# Mutating a nanobody against a DUF3263 domain-containing protein from Jatrophihabitans sp.

Target sequence: MEHDHPTDAELITYAGRFYRRPGAREQAVRAELRLSATRFWQLVIAVLDSPGRIAALPQDLWPVVKRLDEERLRRMPKAG

Starting nanobody, numbered sequentially along the chain: EVQLVESGGGLVQAGGSLRLSCVASGITIGLNYMAWYRQPPGNERDWVATIHRGNADYADSVKGRFTVSRDNAKNTLYLQMNSLEPEDTATYYCWDLYNQIWGQGTLVTVSS

The two are predicted to dock like this:
Amino acid sequence: MEHDHPTDAELITYAGRFYRRPGAREQAVRAELRLSATRFWQLVIAVLDSPGRIAALPQDLWPVVKRLDEERLRRMPKAG
Amino acid sequence: EVQLVESGGGLVQAGGSLRLSCVASGITIGLNYMAWYRQPPGNERDWVATIHRGNADYADSVKGRFTVSRDNAKNTLYLQMNSLEPEDTATYYCWDLYNQIWGQGTLVTVSS
Repeated sequence: MEHDHPTDAELITYAGRFYRRPGAREQAVRAELRLSATRFWQLVIAVLDSPGRIAALPQDLWPVVKRLDEERLRRMPKAG
Repeated sequence: EVQLVESGGGLVQAGGSLRLSCVASGITIGLNYMAWYRQPPGNERDWVATIHRGNADYADSVKGRFTVSRDNAKNTLYLQMNSLEPEDTATYYCWDLYNQIWGQGTLVTVSS
């Protein structure tokens, strides 16, 4: 038996987890969630852009959502 | 200091409409996850709606009747409530996910 798709909570948890070494998150995500790095981040961004999915998360993950969203916003180009 | 202040609550007959406002100060809400929750008398707070950027989602119980929106120029979050029912009676709270703060709430009473 295996899980074909991670839950939103699992996606946010892995996205927010601190990894000391480059590539460690990608390795964990591939091994444990069975996702490529590209697919993983696509799914994380889809969750971040879905307010109802955020509202349904356990509330202890909301600070993680804030941090991920702030990191995304700081890396976005300024308008113009 | 960051504050959220709700207003617009009151007594309304079933089938009526109200618009709630949540004015934010000390922060800019234009990109934040902002939400409305409500607490019916004697019950837990229930999620109503969340807006983030251009996307909004709603609890099933209010879909089609309530609309969340915001006016960035006024730094204000709105909840338009139409076709109100007595079970919508609650204190409505504005929530800012970024700063993890609640407003003080505004009471909505829907009479039959």

Every structure and effect on binding described here is a computational prediction rather than a measurement.

## The CDR loops around target Asp69, Trp62 and Pro51

What does His52Asn do in the nanobody's CDR2? Predicted affinity decreases sharply from that of the starting design, the first incumbent. His52 hydrogen-bonds to target Asp69, whereas the asparagine variant has no reliable docking position. Asparagine can also donate hydrogen bonds, but may lack the reach or geometry needed here.

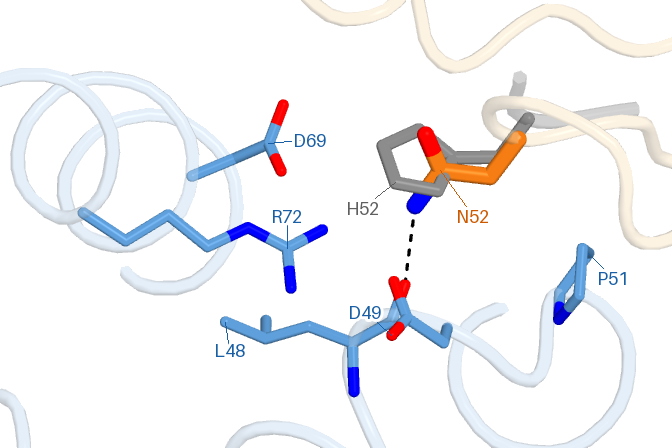
His52Asn near target Asp69 and Pro51, with the old side chain gray, the new one orange and target residues blue. Dashes in these pictures mark polar contacts in a single prediction; the text counts only contacts that most of the models share.

How does Leu97Gly fare in CDR3? It ranks far lower. Leu97 rests against target Trp62, and with glycine the complex becomes uncertain. The tryptophan probably needs a hydrophobic partner, and glycine may also loosen the loop.

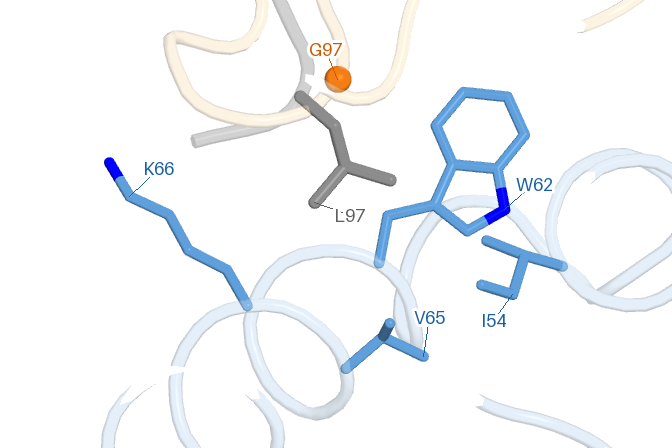
Leu97Gly with target Ile54, Trp62, Val65 and Lys66.

What about His52Phe, which exchanges one ring for another? It is predicted to impair binding severely, and no convincing complex emerges. Phenylalanine cannot hydrogen-bond to target Asp69. Taken with the asparagine result, this suggests that both the shape and the polarity of histidine matter.

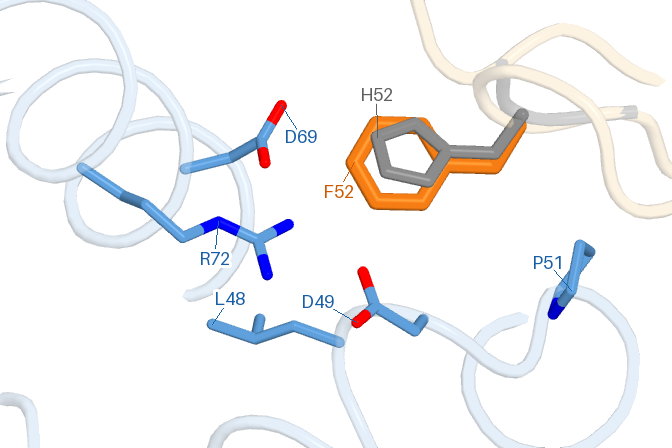
His52Phe laid onto the incumbent's pose, near target Asp69 and Pro51.

Does Ala56Gly matter in CDR2? Predicted affinity decreases greatly, and the nanobody's placement becomes doubtful. Ala56 only grazes target Pro51, so contacts do not explain the loss. Added backbone flexibility is one possibility.

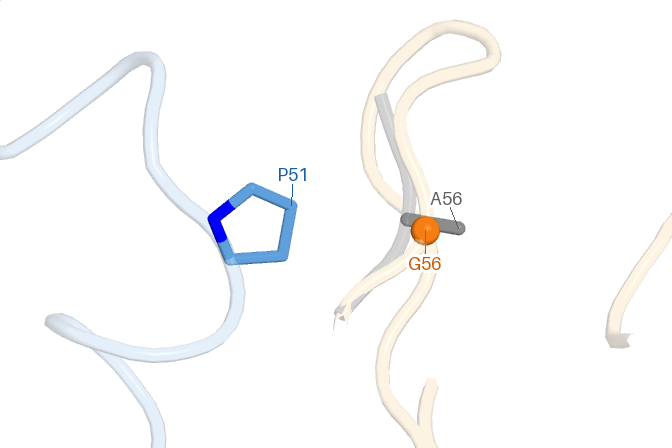
Ala56Gly overlaid on the incumbent's pose beside target Pro51.

What follows from Tyr33Glu in CDR1? The variant ranks far lower and has no dependable binding mode. Tyr33 hydrogen-bonds to the backbone of target Leu48 and lies against target Ile54, Val65 and Asp69. Glutamate would put a negative charge beside hydrophobic groups and another carboxylate, probably a poor match for both.

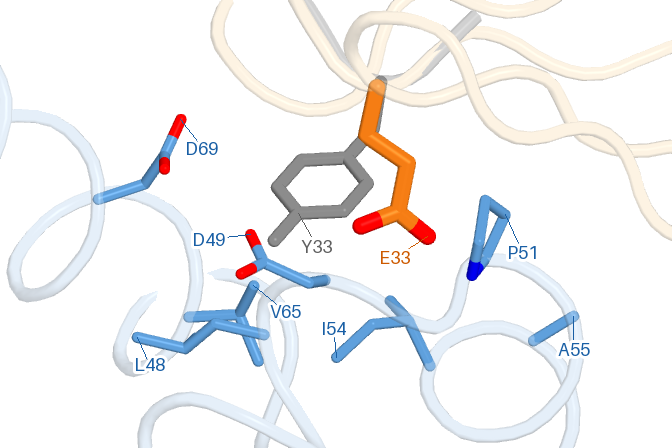
Tyr33Glu on the incumbent's pose, among target Leu48, Ile54, Val65 and Asp69.

How does CDR3 respond to Tyr98Phe? The mutation is predicted to impair binding strongly, leaving the docking unresolved. Tyr98 leans on target Lys66 and Glu70 and hydrogen-bonds to Asp69. Phenylalanine lacks the hydroxyl, which may be what makes a large ring acceptable on this charged patch.

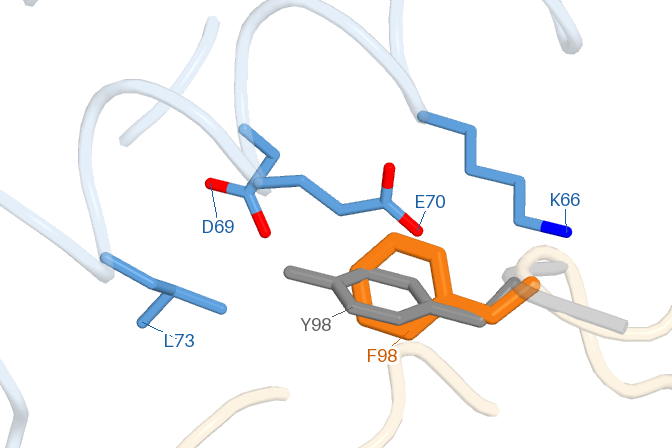
Tyr98Phe with target Lys66, Asp69 and Glu70.

Where does Asn55Met, in CDR2, rank? It ranks far lower than the incumbent. Asn55 touches target Pro51 and hydrogen-bonds to the backbone of target Asp49. Methionine's side chain cannot donate that bond, which may be why the variant finds no credible fit.

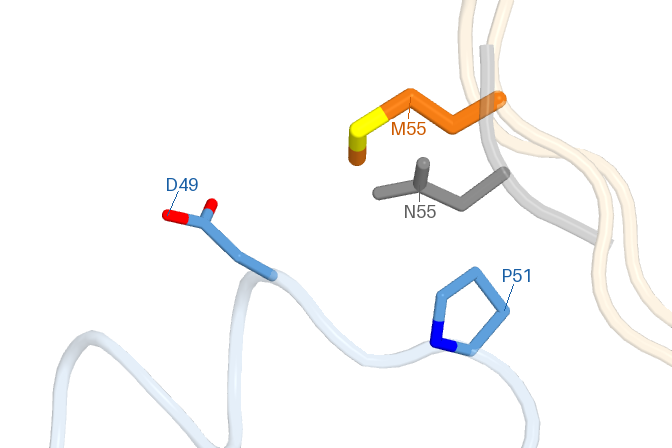
Asn55Met beside target Asp49 and Pro51.

What is the effect of Arg53Lys in the same loop? Predicted affinity decreases steeply, and the complex cannot be placed with confidence. Arg53 sits near the similarly charged target Arg72, and lysine keeps that charge, so this contact does not explain the result. Arginine's reach or broad guanidinium group may matter.

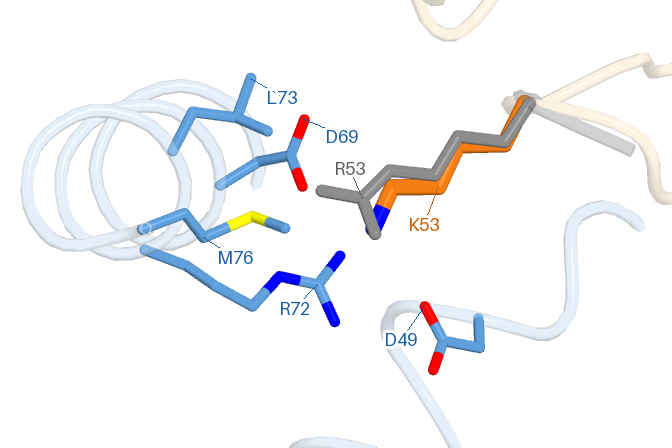
Arg53Lys laid onto the incumbent's pose, near target Asp69, Arg72 and Leu73.

## CDR3 along target Gln59 to Lys66

What happens with Leu97Met? Predicted affinity increases, and this variant becomes the incumbent. Methionine keeps leucine's contact with target Trp62 and also reaches target Val65 and Lys66. A longer, flexible hydrophobic chain seems to cover this helical surface better, consistent with the loss seen with glycine.

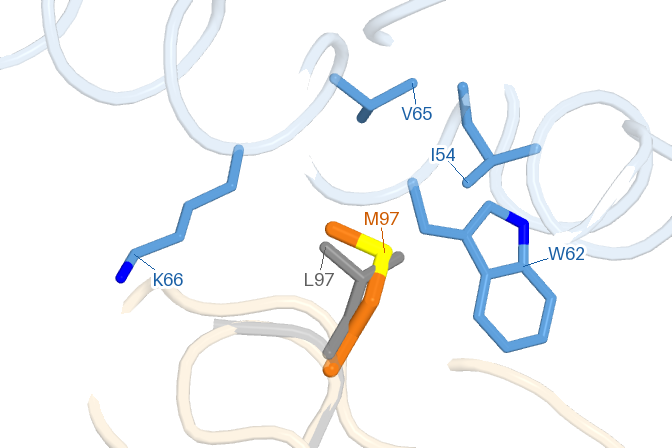
Leu97Met with target Trp62, Val65 and Lys66.

With Met97 in place, how does Trp95Arg fare? It ranks higher and is carried forward. Like tryptophan, arginine lies against target Trp62, but it adds a hydrogen bond to target Gln59. Its flat, charged tip can suit both an aromatic ring and a polar partner, a plausible source of the gain.

Other contacts shift too. Nanobody Tyr33 now meets target Pro51, nanobody Gln100 meets target Trp62, and Met97 trades target Val65 for Ala55.

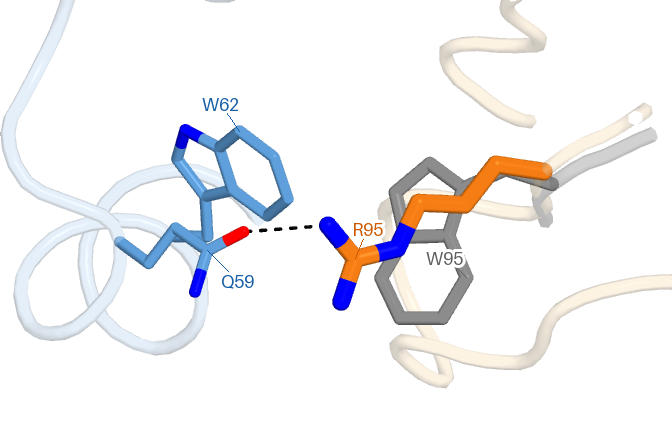
Trp95Arg with target Gln59 and Trp62.

What does adding Tyr98Ser do? It is predicted to improve binding, so the incumbent now carries Trp95Arg/Leu97Met/Tyr98Ser. Serine still touches target Lys66 but gives up the hydrogen bond to target Asp69, while nanobody Tyr33 and His52 lose contact with target Pro51.

These losses do not explain a gain, but they show that tyrosine's hydrogen bond is dispensable in this background. A small polar residue may fit the altered loop more easily.

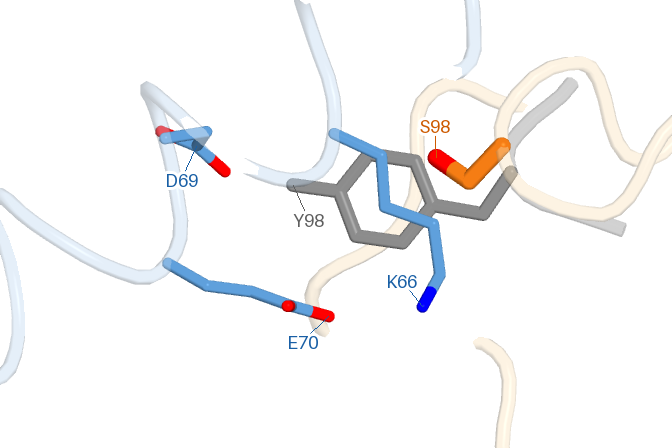
Tyr98Ser with target Lys66, Asp69 and Glu70.

## CDR1 and CDR2 along target Leu48 to Ala55

How does Tyr33His compare with this incumbent? It ranks far lower, with no trustworthy docking. Histidine is aromatic but shorter and more polar, and probably cannot both reach the backbone of target Leu48 and cover target Ile54 and Val65. Glutamate may share that shortcoming.

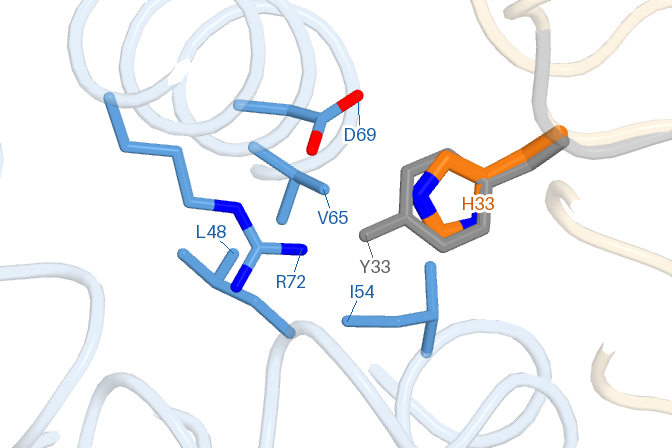
Tyr33His overlaid on the incumbent's pose, with target Leu48, Ile54, Val65 and Asp69.

What does the change of charge in Asn55Asp bring? Predicted affinity decreases. Contact with target Pro51 survives, but the hydrogen bond to the backbone of target Asp49 gives way to two negative charges close together. As with methionine, the missing amide donor is a likely cause.

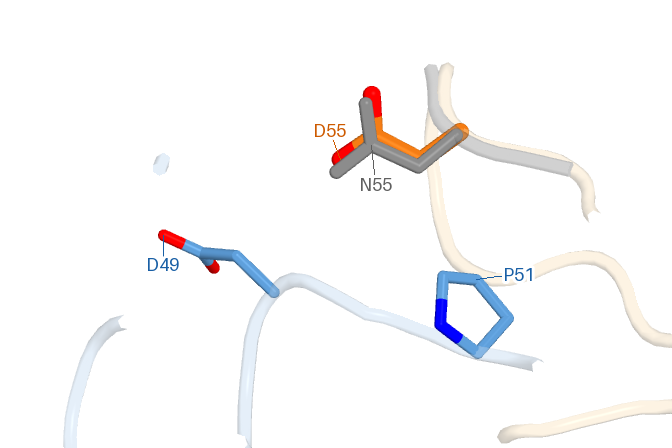
Asn55Asp beside target Asp49 and Pro51.

What comes of Thr50His in CDR2? It is predicted to impair binding heavily. Thr50 nestles against target Pro51, whereas the histidine variant has no clear placement. The ring may be too large for the space.

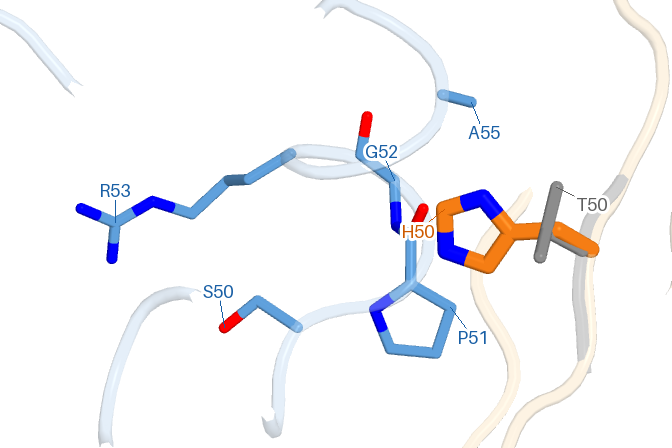
Thr50His on the incumbent's pose, near target Pro51, Gly52 and Ala55.

And Thr50Ala? Predicted affinity is essentially unchanged, and the incumbent keeps threonine. Alanine still touches target Pro51. Nanobody Tyr33 gains packing against target Leu48 and Pro51, and nanobody His52 against Pro51, while Met97 loses target Ile54. Small size appears to matter more here than threonine's hydroxyl.

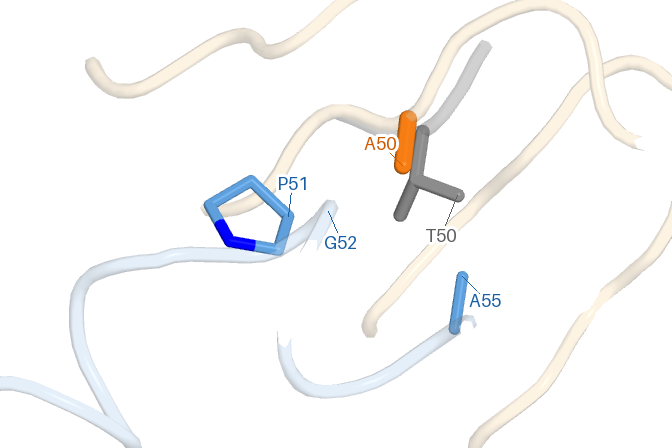
Thr50Ala with target Pro51, Gly52 and Ala55.

## CDR3 beside target Lys66

What does Asn99Arg do? Predicted affinity decreases sharply. Asn99 only brushes target Lys66, and arginine finds no lasting partner on the target. Nanobody Asn32 gains a hydrogen bond to Lys66, while nanobody Gln100 loses target Trp62. A change in loop shape could be responsible.

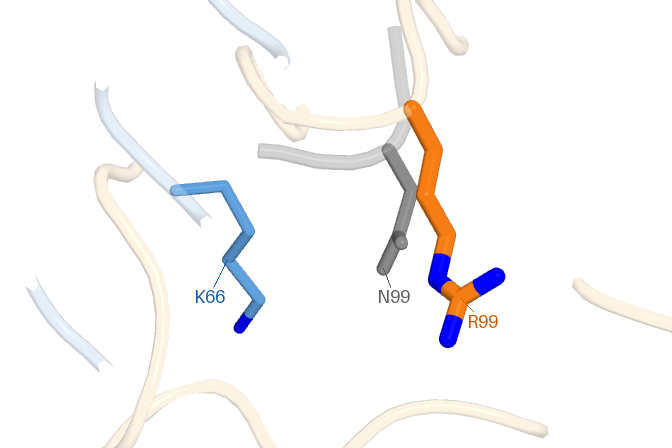
Asn99Arg near target Lys66.

How does the smaller substitution Asn99Ser rank? It too ranks far lower. Serine makes no consistent target contact, and nanobody Asn32 again bonds to target Lys66. Contacts do not account for the drop, but losses with both a larger and a smaller residue suggest that asparagine supports the loop's conformation.

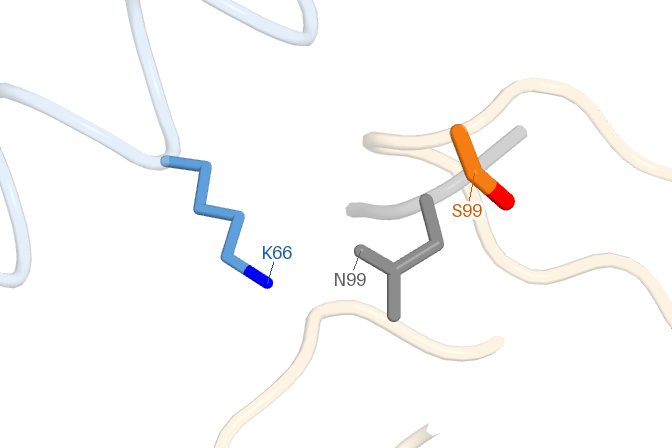
Asn99Ser near target Lys66.

What if Ser98Trp returns a ring to the neighboring position? It is predicted to impair binding greatly. Tryptophan still touches target Lys66, and nanobody Tyr33 and His52 regain target Pro51, but nanobody Gln100 loses its hydrogen bond to the backbone of target Gln59. The bulk may displace CDR3.

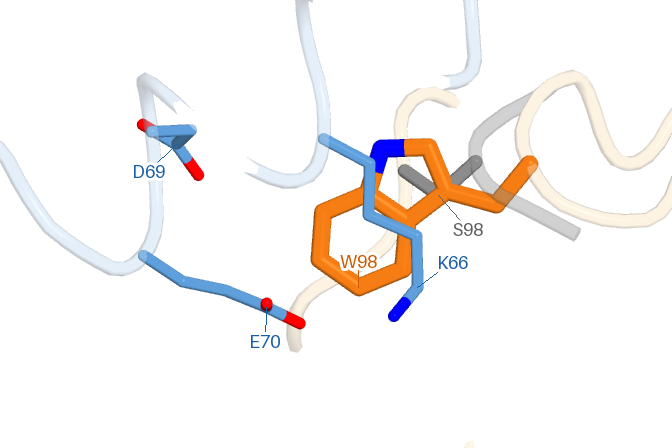
Ser98Trp with target Lys66, Asp69 and Glu70.

## CDR2 at the margin of the interface

How does Ile51Trp affect the nanobody? The variant ranks far lower. Both side chains make only glancing contact with target Pro51, so the interface offers no explanation. Tryptophan may disturb the nanobody's own packing beneath CDR2.

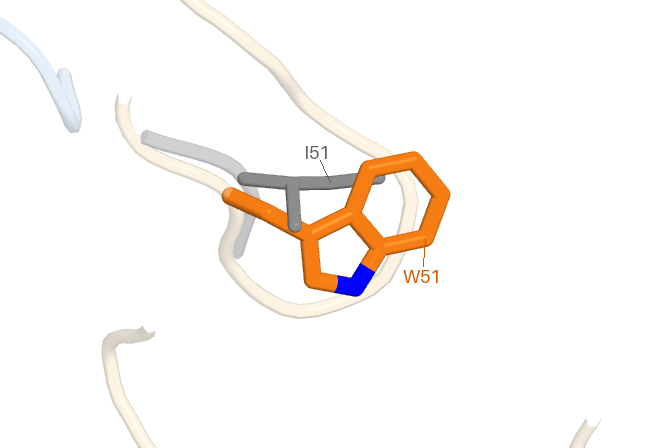
Ile51Trp, with no target residue close enough to be drawn.

## What this target wants from a binder

The best design carries Trp95Arg/Leu97Met/Tyr98Ser, ranks far higher than the start and has a confidently predicted interface.

Its sequence: EVQLVESGGGLVQAGGSLRLSCVASGITIGLNYMAWYRQPPGNERDWVATIHRGNADYADSVKGRFTVSRDNAKNTLYLQMNSLEPEDTATYYCRDMSNQIWGQGTLVTVSS

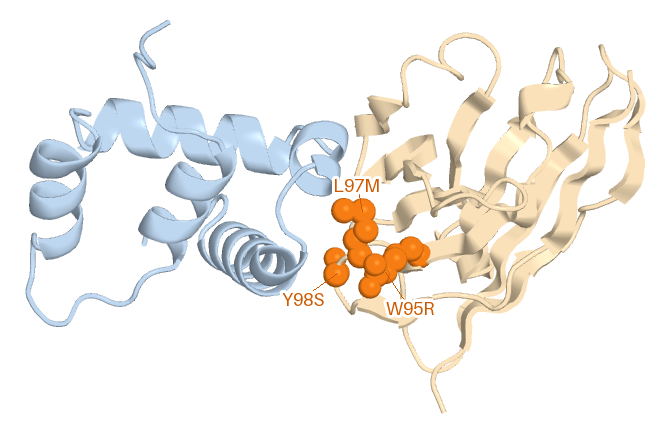
The final complex, with the target pale blue, the nanobody pale orange and the side chains changed by Trp95Arg/Leu97Met/Tyr98Ser as orange spheres.

Around target Trp62, the predictions favor long, adaptable side chains in CDR3. Nanobody Arg95 combines packing there with a hydrogen bond to target Gln59, and Met97 ends up covering target Ile54, Ala55 and Trp62. Beside target Lys66, they favor a small polar serine at nanobody position 98, with Asn99 retained.

In CDR1 and CDR2, they favor keeping the existing hydrogen bonds: Tyr33 to the backbone of target Leu48, His52 to target Asp69, and Asn55 to the backbone of target Asp49. They also favor nanobody Arg53, which in the final complex forms a salt bridge with target Asp69, and a small residue at nanobody position 50. Nanobody Trp47, Asp57 and Gln100 contact the target too, but no variant tests them.

The predictions disfavor acidic residues at nanobody positions 33 and 55, large rings at 50 and 51, phenylalanine or tryptophan at 98, and glycine at 56 or 97. They also argue for caution with conservative substitutions and with loop residues that scarcely reach the target.